The target was a bacterial acetyltransferase.

Target sequence: MFMKDKRSGNLIRVDELSKLASPHETSVAGHRQAGEEEQDREAFDKSDLTFPSGEALPRCWVDASYQLRQRTG

Starting minibinder sequence: MSIKELFKEVQENLDEASAKVAAAGNEIYTHIFSRLAERFAELKASDGDSDEFYEEVYMLLASLRQLLEEIN

A model of the two together, with the target as the first chain:
């Protein structure tokens, strides 16, 4: 799955979707796409990532204190 | 591969991922799946035919295959 590094505009192929979408992970491993060349595995801070459109990551992917508390039920 | 064949491939992977995500009951994978399904609907509605459009559809297909791999 591809994200964008908002600093460079490069696409990042993310290694693990479960870490990308987990609020308990502040970073995720991936591979920067520089031109037609995929770079070596690197750690990316989620605060530097957006969707390729430029849309910010959902807060529930980046903020462990953000409450979508389970409703009592 | 034609756009028709590519969309068929994407739809098949979406259907499989939908079933696996529902069976897994994992909120994280459910959010990822919902986003990928939404993206496919957007791409279909755009009726594109550029190289960039094809690349976006291929990236979507790769993301679906990655999701299927991670659930298993």
């Amino acid at each position: 799955m591809f994200m964008k590094d908002k600093r460079s505009g490069n696409l990042i192929r993310v290694d693990e979707l479960s870490k990308l979408a987990s609020p308990h992970e502040t970073s995720v491993a991936g591979h920067r796409q520089a031109g037609e060349e995929e770079q070596d595995r690197e750690a990316f801070d989620k605060s530097d990532l957006t969707f390729p459109s430029g849309e910010a990551l959902p807060r529930c992917w980046v903020d462990a204190s953000y409450q979508l508390r389970q409703r009592t039920g | 591969m034609s756009i028709k064949e590519l969309f068929k491939e994407v739809q098949e992977n979406l259907d499989e991922a939908s079933a696996k995500v529902a069976a897994a009951g994992n909120e994280i994978y459910t959010h990822i799946f919902s986003r990928l399904a939404e993206r496919f609907a957007e791409l279909k509605a755009s009726d594109g035919d550029s190289d960039e459009f094809y690349e976006e559809v291929y990236m979507l297909l790769a993301s679906l295959r990655q999701l299927l791999e991670e659930i298993n």

All structures and effects described here came from computation, and none was measured experimentally.

## Trial 1: Positions 28 and 31

Ile28→Leu and His31→Arg were made together in the binder's second helix, and predicted affinity rose. Leu28 lay against target Ser18, Ala21 and Ser22, as isoleucine had. Whereas His31 had only grazed target Cys60 and Trp61, Arg31 packed against these residues and Ala21, and hydrogen-bonded to the backbone of Ala21 and Cys60. Arginine's long chain and hydrogen-donating tip offered the likelier explanation, although the replacements were not tested separately. Both were carried forward in the baseline, the best design so far.

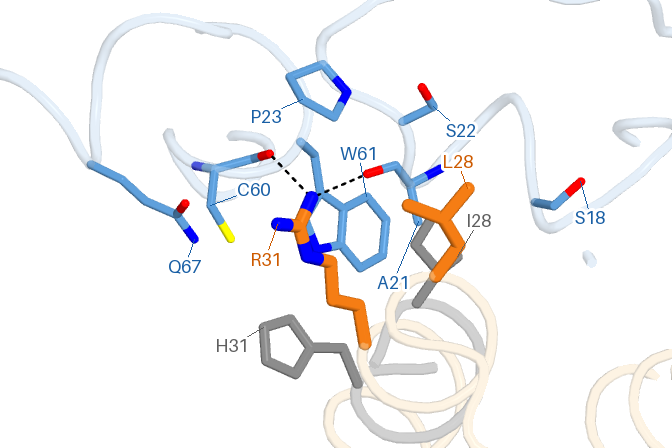
Ile28→Leu and His31→Arg, with old side chains in gray, new ones in orange and target residues, including Ser18, Ala21, Cys60 and Trp61, in blue. Throughout, dashed lines are the polar contacts of just the one model drawn; the description keeps to bonds found in a majority of the models.

## Trial 2: Position 7

Phe7→Leu, in the binder's first helix, was predicted to be tolerated. Neither side chain made lasting contact with the target, which probably explained why the aromatic ring could be exchanged for a smaller hydrophobic group. With no gain, the baseline was kept.

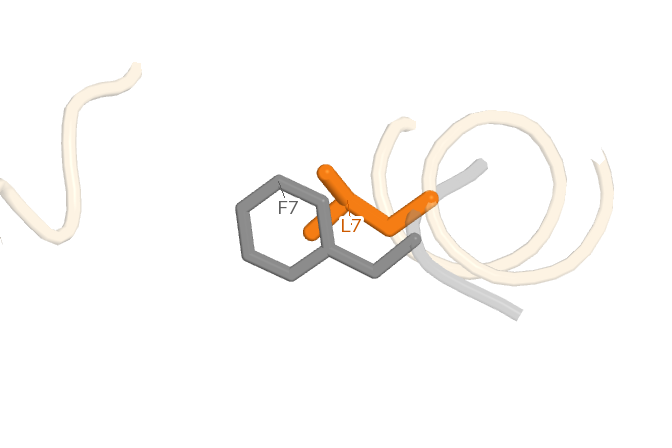
Phe7→Leu, with no target residue near enough to be drawn.

## Trial 3: Positions 20 and 51

Pairing Lys20→Leu in the first helix with Asp51→Pro in the third left predicted affinity essentially unchanged. These binder positions did not engage the target before or after, and their charges appeared dispensable as a pair. Neither replacement was adopted.

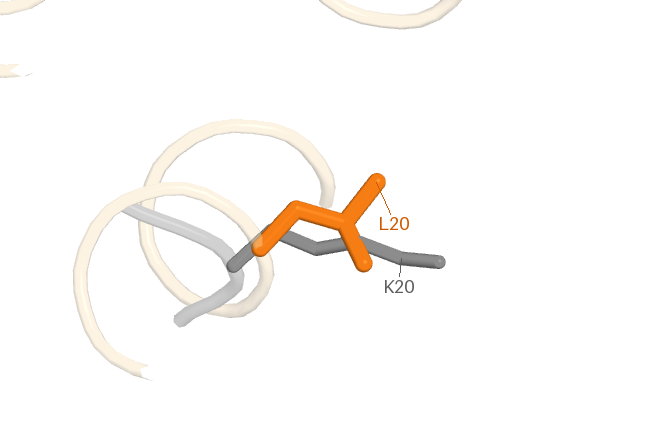
Lys20→Leu, with no target residue close enough to appear.

## Trial 4: Position 67

With Leu67→Phe in the binder's third helix, predicted affinity fell. Phenylalanine rested on target Leu17 just as leucine had, but binder Tyr29 lost its contact with target Ser18. The larger, more rigid ring may have disturbed the fit of the neighboring helix. The baseline retained Leu67.

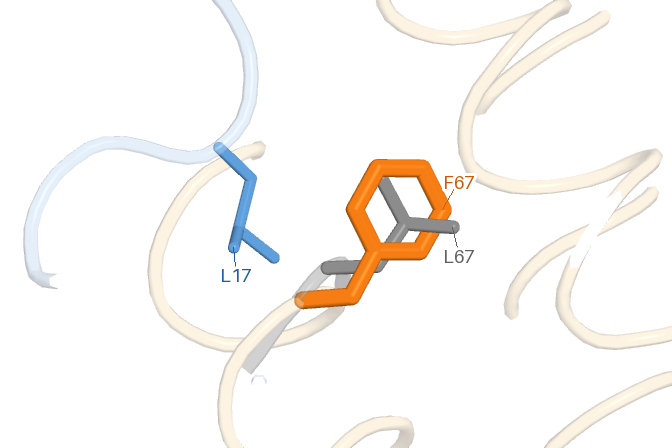
Leu67→Phe beside target Leu17.

## Trial 5: Positions 26 and 35

Asn26→Glu, in a binder loop, and Arg35→His, in the second helix, were together predicted to be damaging. Position 26 had no persistent target contact in either form. Arg35 had packed against target Phe51 and Trp61 and formed a salt bridge with target Glu55. The shorter, mostly neutral histidine kept the aromatic contacts and touched target Met1, but lacked the salt bridge. The decline could not be assigned to that loss, or to either replacement alone, and both were discarded.

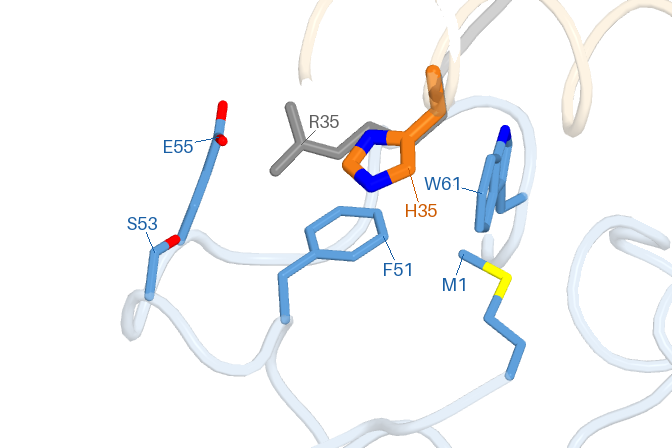
Arg35→His near target Met1, Phe51, Glu55 and Trp61.

## Trial 6: Positions 36 and 63

When Leu36→Phe in the second helix was combined with Ser63→Gly in the third, predicted affinity fell sharply. Both original binder residues had touched target Met1, and the variant could no longer be placed reliably on the target. Phenylalanine may have crowded the methionine, or glycine may have destabilized its helix, but the trial did not distinguish these possibilities. The baseline stood.

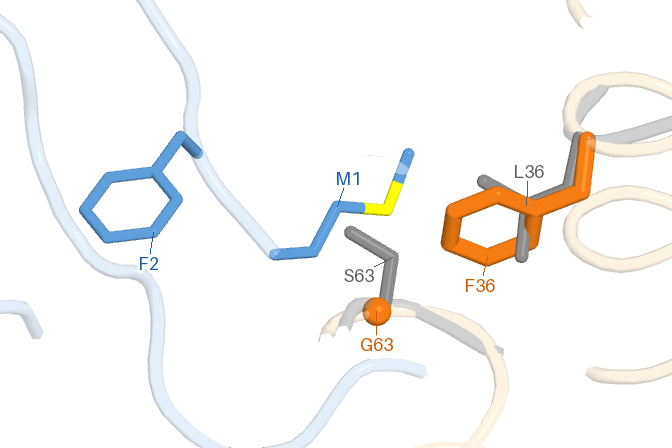
Leu36→Phe and Ser63→Gly near target Met1 and Phe2, with the variant superimposed on the baseline pose.

## Trial 7: Position 35

The single replacement Arg35→Tyr was predicted to be tolerated. Like histidine, tyrosine contacted target Met1, Phe51 and Trp61 and gave up the salt bridge to Glu55. A close approach between the negative charges of binder Glu42 and target Glu55 also disappeared, as it had in trial 5. The salt bridge therefore seemed inessential, at least when a large aromatic side chain could cover the hydrophobic patch. Tyrosine brought no advantage, so Arg35 stayed.

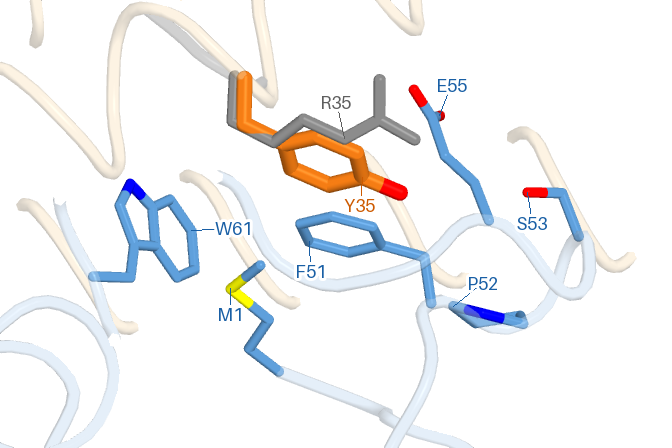
Arg35→Tyr among target Met1, Phe51, Glu55 and Trp61.

## Trial 8: Position 32

Ile32→Met, in the binder's second helix, caused a large fall in predicted affinity. Ile32 had sat in a hydrophobic cluster formed by target Met1, Leu17, Ala21 and Trp61, and with methionine no dependable model of the complex emerged. Since methionine is also nonpolar, the result suggested that the site depended on shape, with compact, branched isoleucine fitting better than a long, flexible chain. Ile32 was retained.

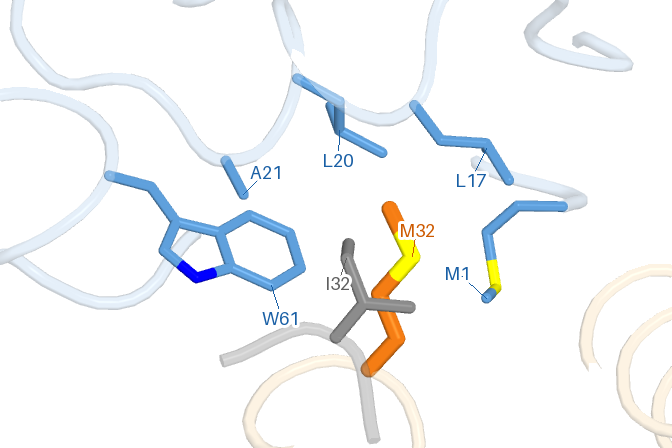
Ile32→Met with target Met1, Leu17, Leu20, Ala21 and Trp61.

## Trial 9: Position 31

The replacement Arg31→Met was predicted to be damaging. Methionine still lay against target Trp61, but the packing and backbone hydrogen bonds at target Ala21 and Cys60 were gone. It can mimic the nonpolar stem of arginine, yet its side chain donates no hydrogen bonds, which pointed to a contribution from the guanidinium group. The baseline was unchanged.

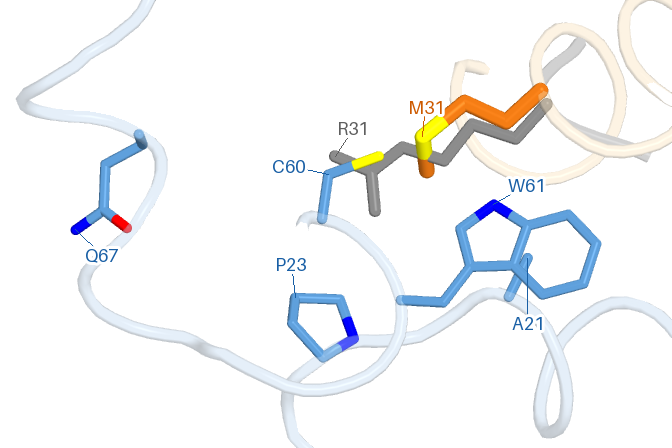
Arg31→Met beside target Ala21, Cys60 and Trp61.

## Trial 10: Positions 28 and 66

Leu28→Asn and Gln66→Met, introduced together, lowered predicted affinity and were not kept. Asn28 preserved the contacts of leucine and added hydrogen bonds to target Ser18. In the third helix, binder Gln66 had hydrogen-bonded to the backbone of target Met1 and Val14 and leaned on Leu17, whereas methionine merely packed against target Met1 and Arg13. Binder Arg31 also lost its hydrogen bond to target Cys60. The lost backbone bonds may have outweighed the gains, which included new packing of binder Met59 and Ala62 on target Leu11 and Phe2, respectively, but the share of each replacement remained unresolved.

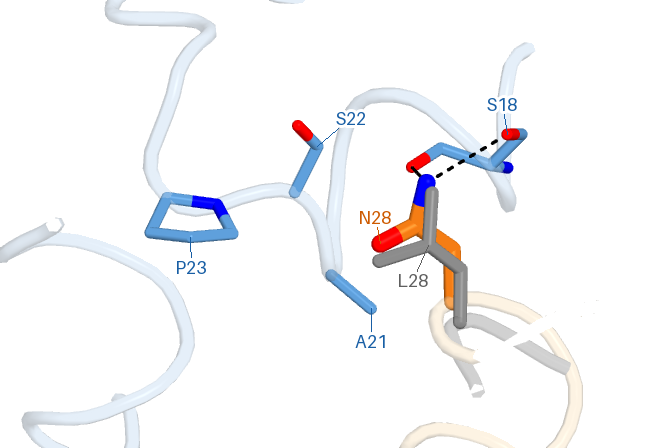
Leu28→Asn next to target Ser18, Ala21, Ser22 and Pro23.

## Trial 11: Positions 59 and 66

The third-helix pair Met59→Glu and Gln66→Val was predicted to be severely damaging. Binder Met59 had rested against target Phe2 and Pro52, while Gln66 had bonded to the target backbone, and the variant had no well-defined binding mode. Glutamate would bring a charge to a nonpolar surface, and valine has neither the reach nor the amide of glutamine. Either could have been responsible, and neither entered the baseline.

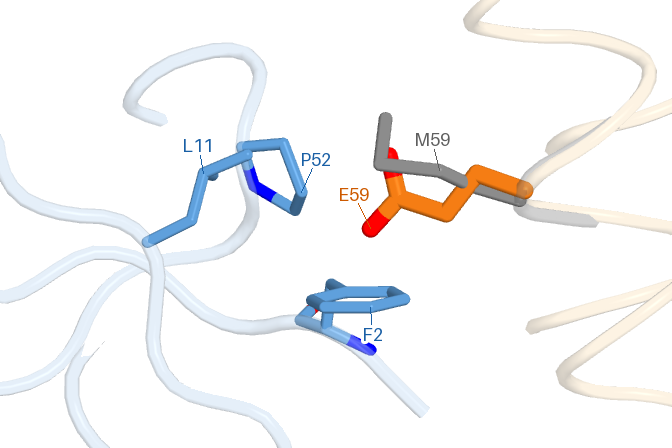
Met59→Glu near target Phe2, Leu11 and Pro52, with the variant overlaid on the baseline pose.

## Trial 12: Position 31

After Arg31→Leu, predicted affinity fell. Leucine made only glancing contact with target Ala21 and Trp61 and could not reproduce the backbone hydrogen bonds of arginine. Taken with the methionine result, this implied that hydrophobicity alone was insufficient here, and Arg31 remained.

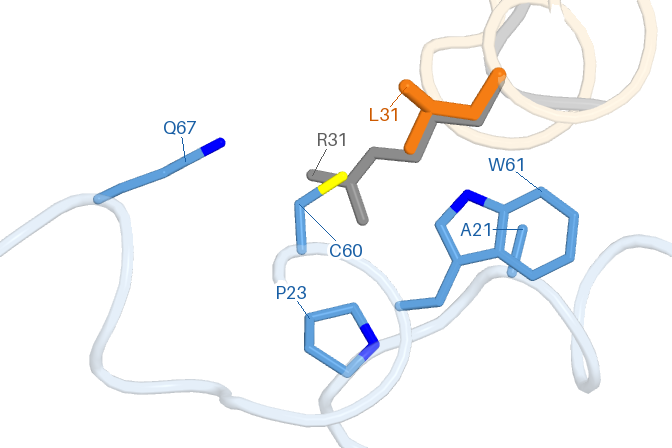
Arg31→Leu with target Ala21, Pro23, Cys60 and Trp61.

## Trial 13: Position 32

Ile32→Arg was predicted to be highly damaging. The packing of isoleucine among target Met1, Leu17, Ala21 and Trp61 gave way to a complex too uncertain to interpret. Burying a charge there would be costly, although the similar result with neutral methionine suggested that a mismatch in length and shape could have sufficed. The baseline kept isoleucine.

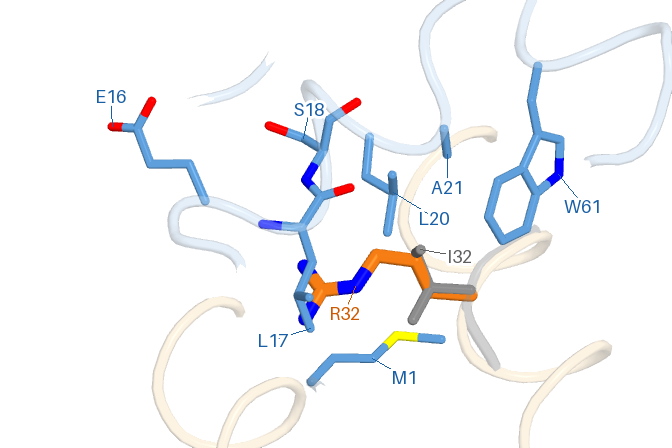
Ile32→Arg, placed on the baseline pose, among target Met1, Leu17, Ala21 and Trp61.

## Trial 14: Position 66

With Gln66→Ile alone, predicted affinity fell steeply. Glutamine had hydrogen-bonded to the backbone of target Met1 and Val14, which an isoleucine side chain cannot do, and no credible bound arrangement was found. Every nonpolar replacement at this position had now accompanied a decline, and this one isolated the effect. Branching near the backbone, shared by isoleucine and valine, may have added a penalty that methionine escaped. Gln66 was preserved.

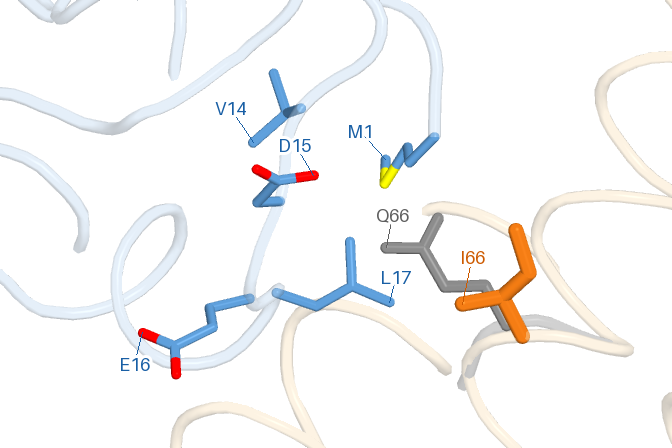
Gln66→Ile, superimposed on the baseline pose, near target Met1, Val14 and Leu17.

## Trial 15: Position 28

The replacement Leu28→Pro was predicted to be advantageous. Proline touched the same target residues as leucine: Ser18, Ala21 and Ser22. Elsewhere, binder Met59 lost contact with target Pro52, and binder Glu42 no longer lay close to target Glu55, a change also seen in variants that had not improved. The contacts thus did not explain the gain. Proline is often accommodated at the start of a helix, and its rigid ring may have steadied this end of the second helix. The variant became the new baseline.

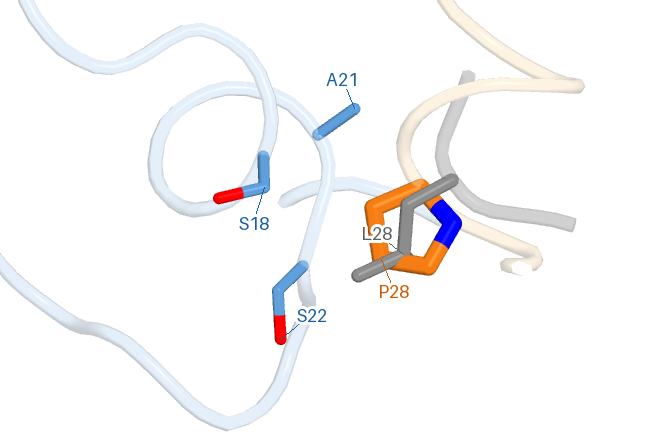
Leu28→Pro against target Ser18, Ala21 and Ser22.

## Trial 16: Position 31

Arg31→Thr produced a pronounced fall in predicted affinity. Threonine contacted target Cys60 and Trp61 and hydrogen-bonded to the latter, but the bonds to the backbone of target Ala21 and Cys60 were lost. Binder Pro28 also parted from target Ser22. A short polar side chain apparently could not substitute for the reach of arginine, and the replacement was rejected.

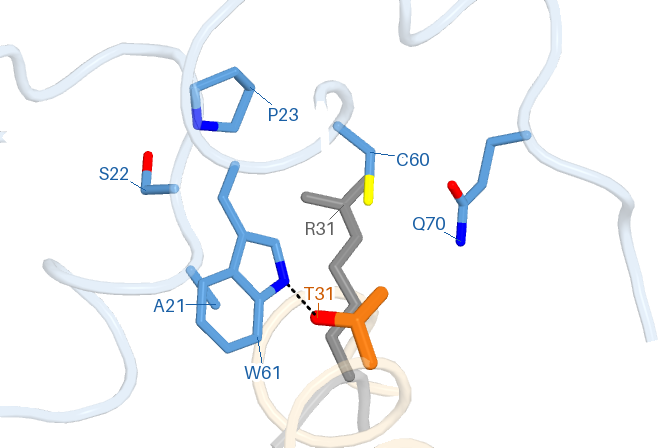
Arg31→Thr near target Ala21, Ser22, Cys60 and Trp61.

## The resulting design and its interface

The best design was that of trial 15, which differed from the start by Ile28→Pro and His31→Arg. Its interface was modelled with confidence, and its predicted affinity was far above that of the starting design.

Final sequence: MSIKELFKEVQENLDEASAKVAAAGNEPYTRIFSRLAERFAELKASDGDSDEFYEEVYMLLASLRQLLEEIN

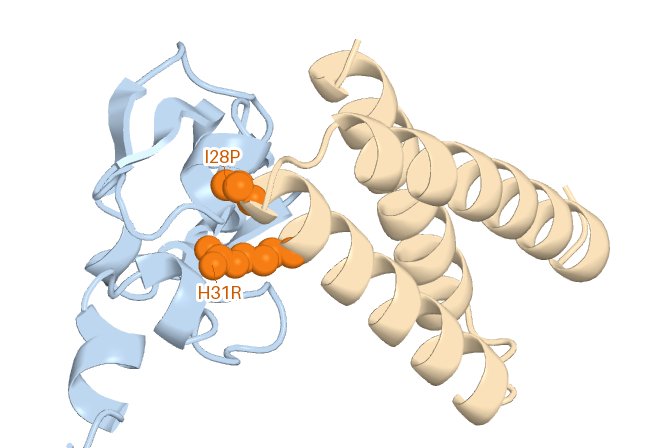
The final complex, with the target in pale blue, the binder in pale orange and the side chains from Ile28→Pro and His31→Arg as orange spheres.

The predictions favored a binder whose second and third helices combined closely fitted hydrophobic packing with hydrogen bonds to the target backbone. Position 32 called for compact, branched isoleucine among target Met1, Leu17, Ala21 and Trp61. Positions 31 and 66 called for long polar side chains, with arginine reaching the backbone of target Ala21 and Cys60, and glutamine that of Met1 and Val14. Proline was preferred at position 28 and leucine over phenylalanine at 67, while position 35 accepted arginine or tyrosine against target Phe51 and Trp61. Binder Tyr29, Leu36, Met59, Ser63 and Glu70 completed the interface, but none was tested alone.

The predictions argued against longer or charged side chains at binder position 32, short or nonpolar ones at 31, nonpolar ones at 66 and added bulk at 67.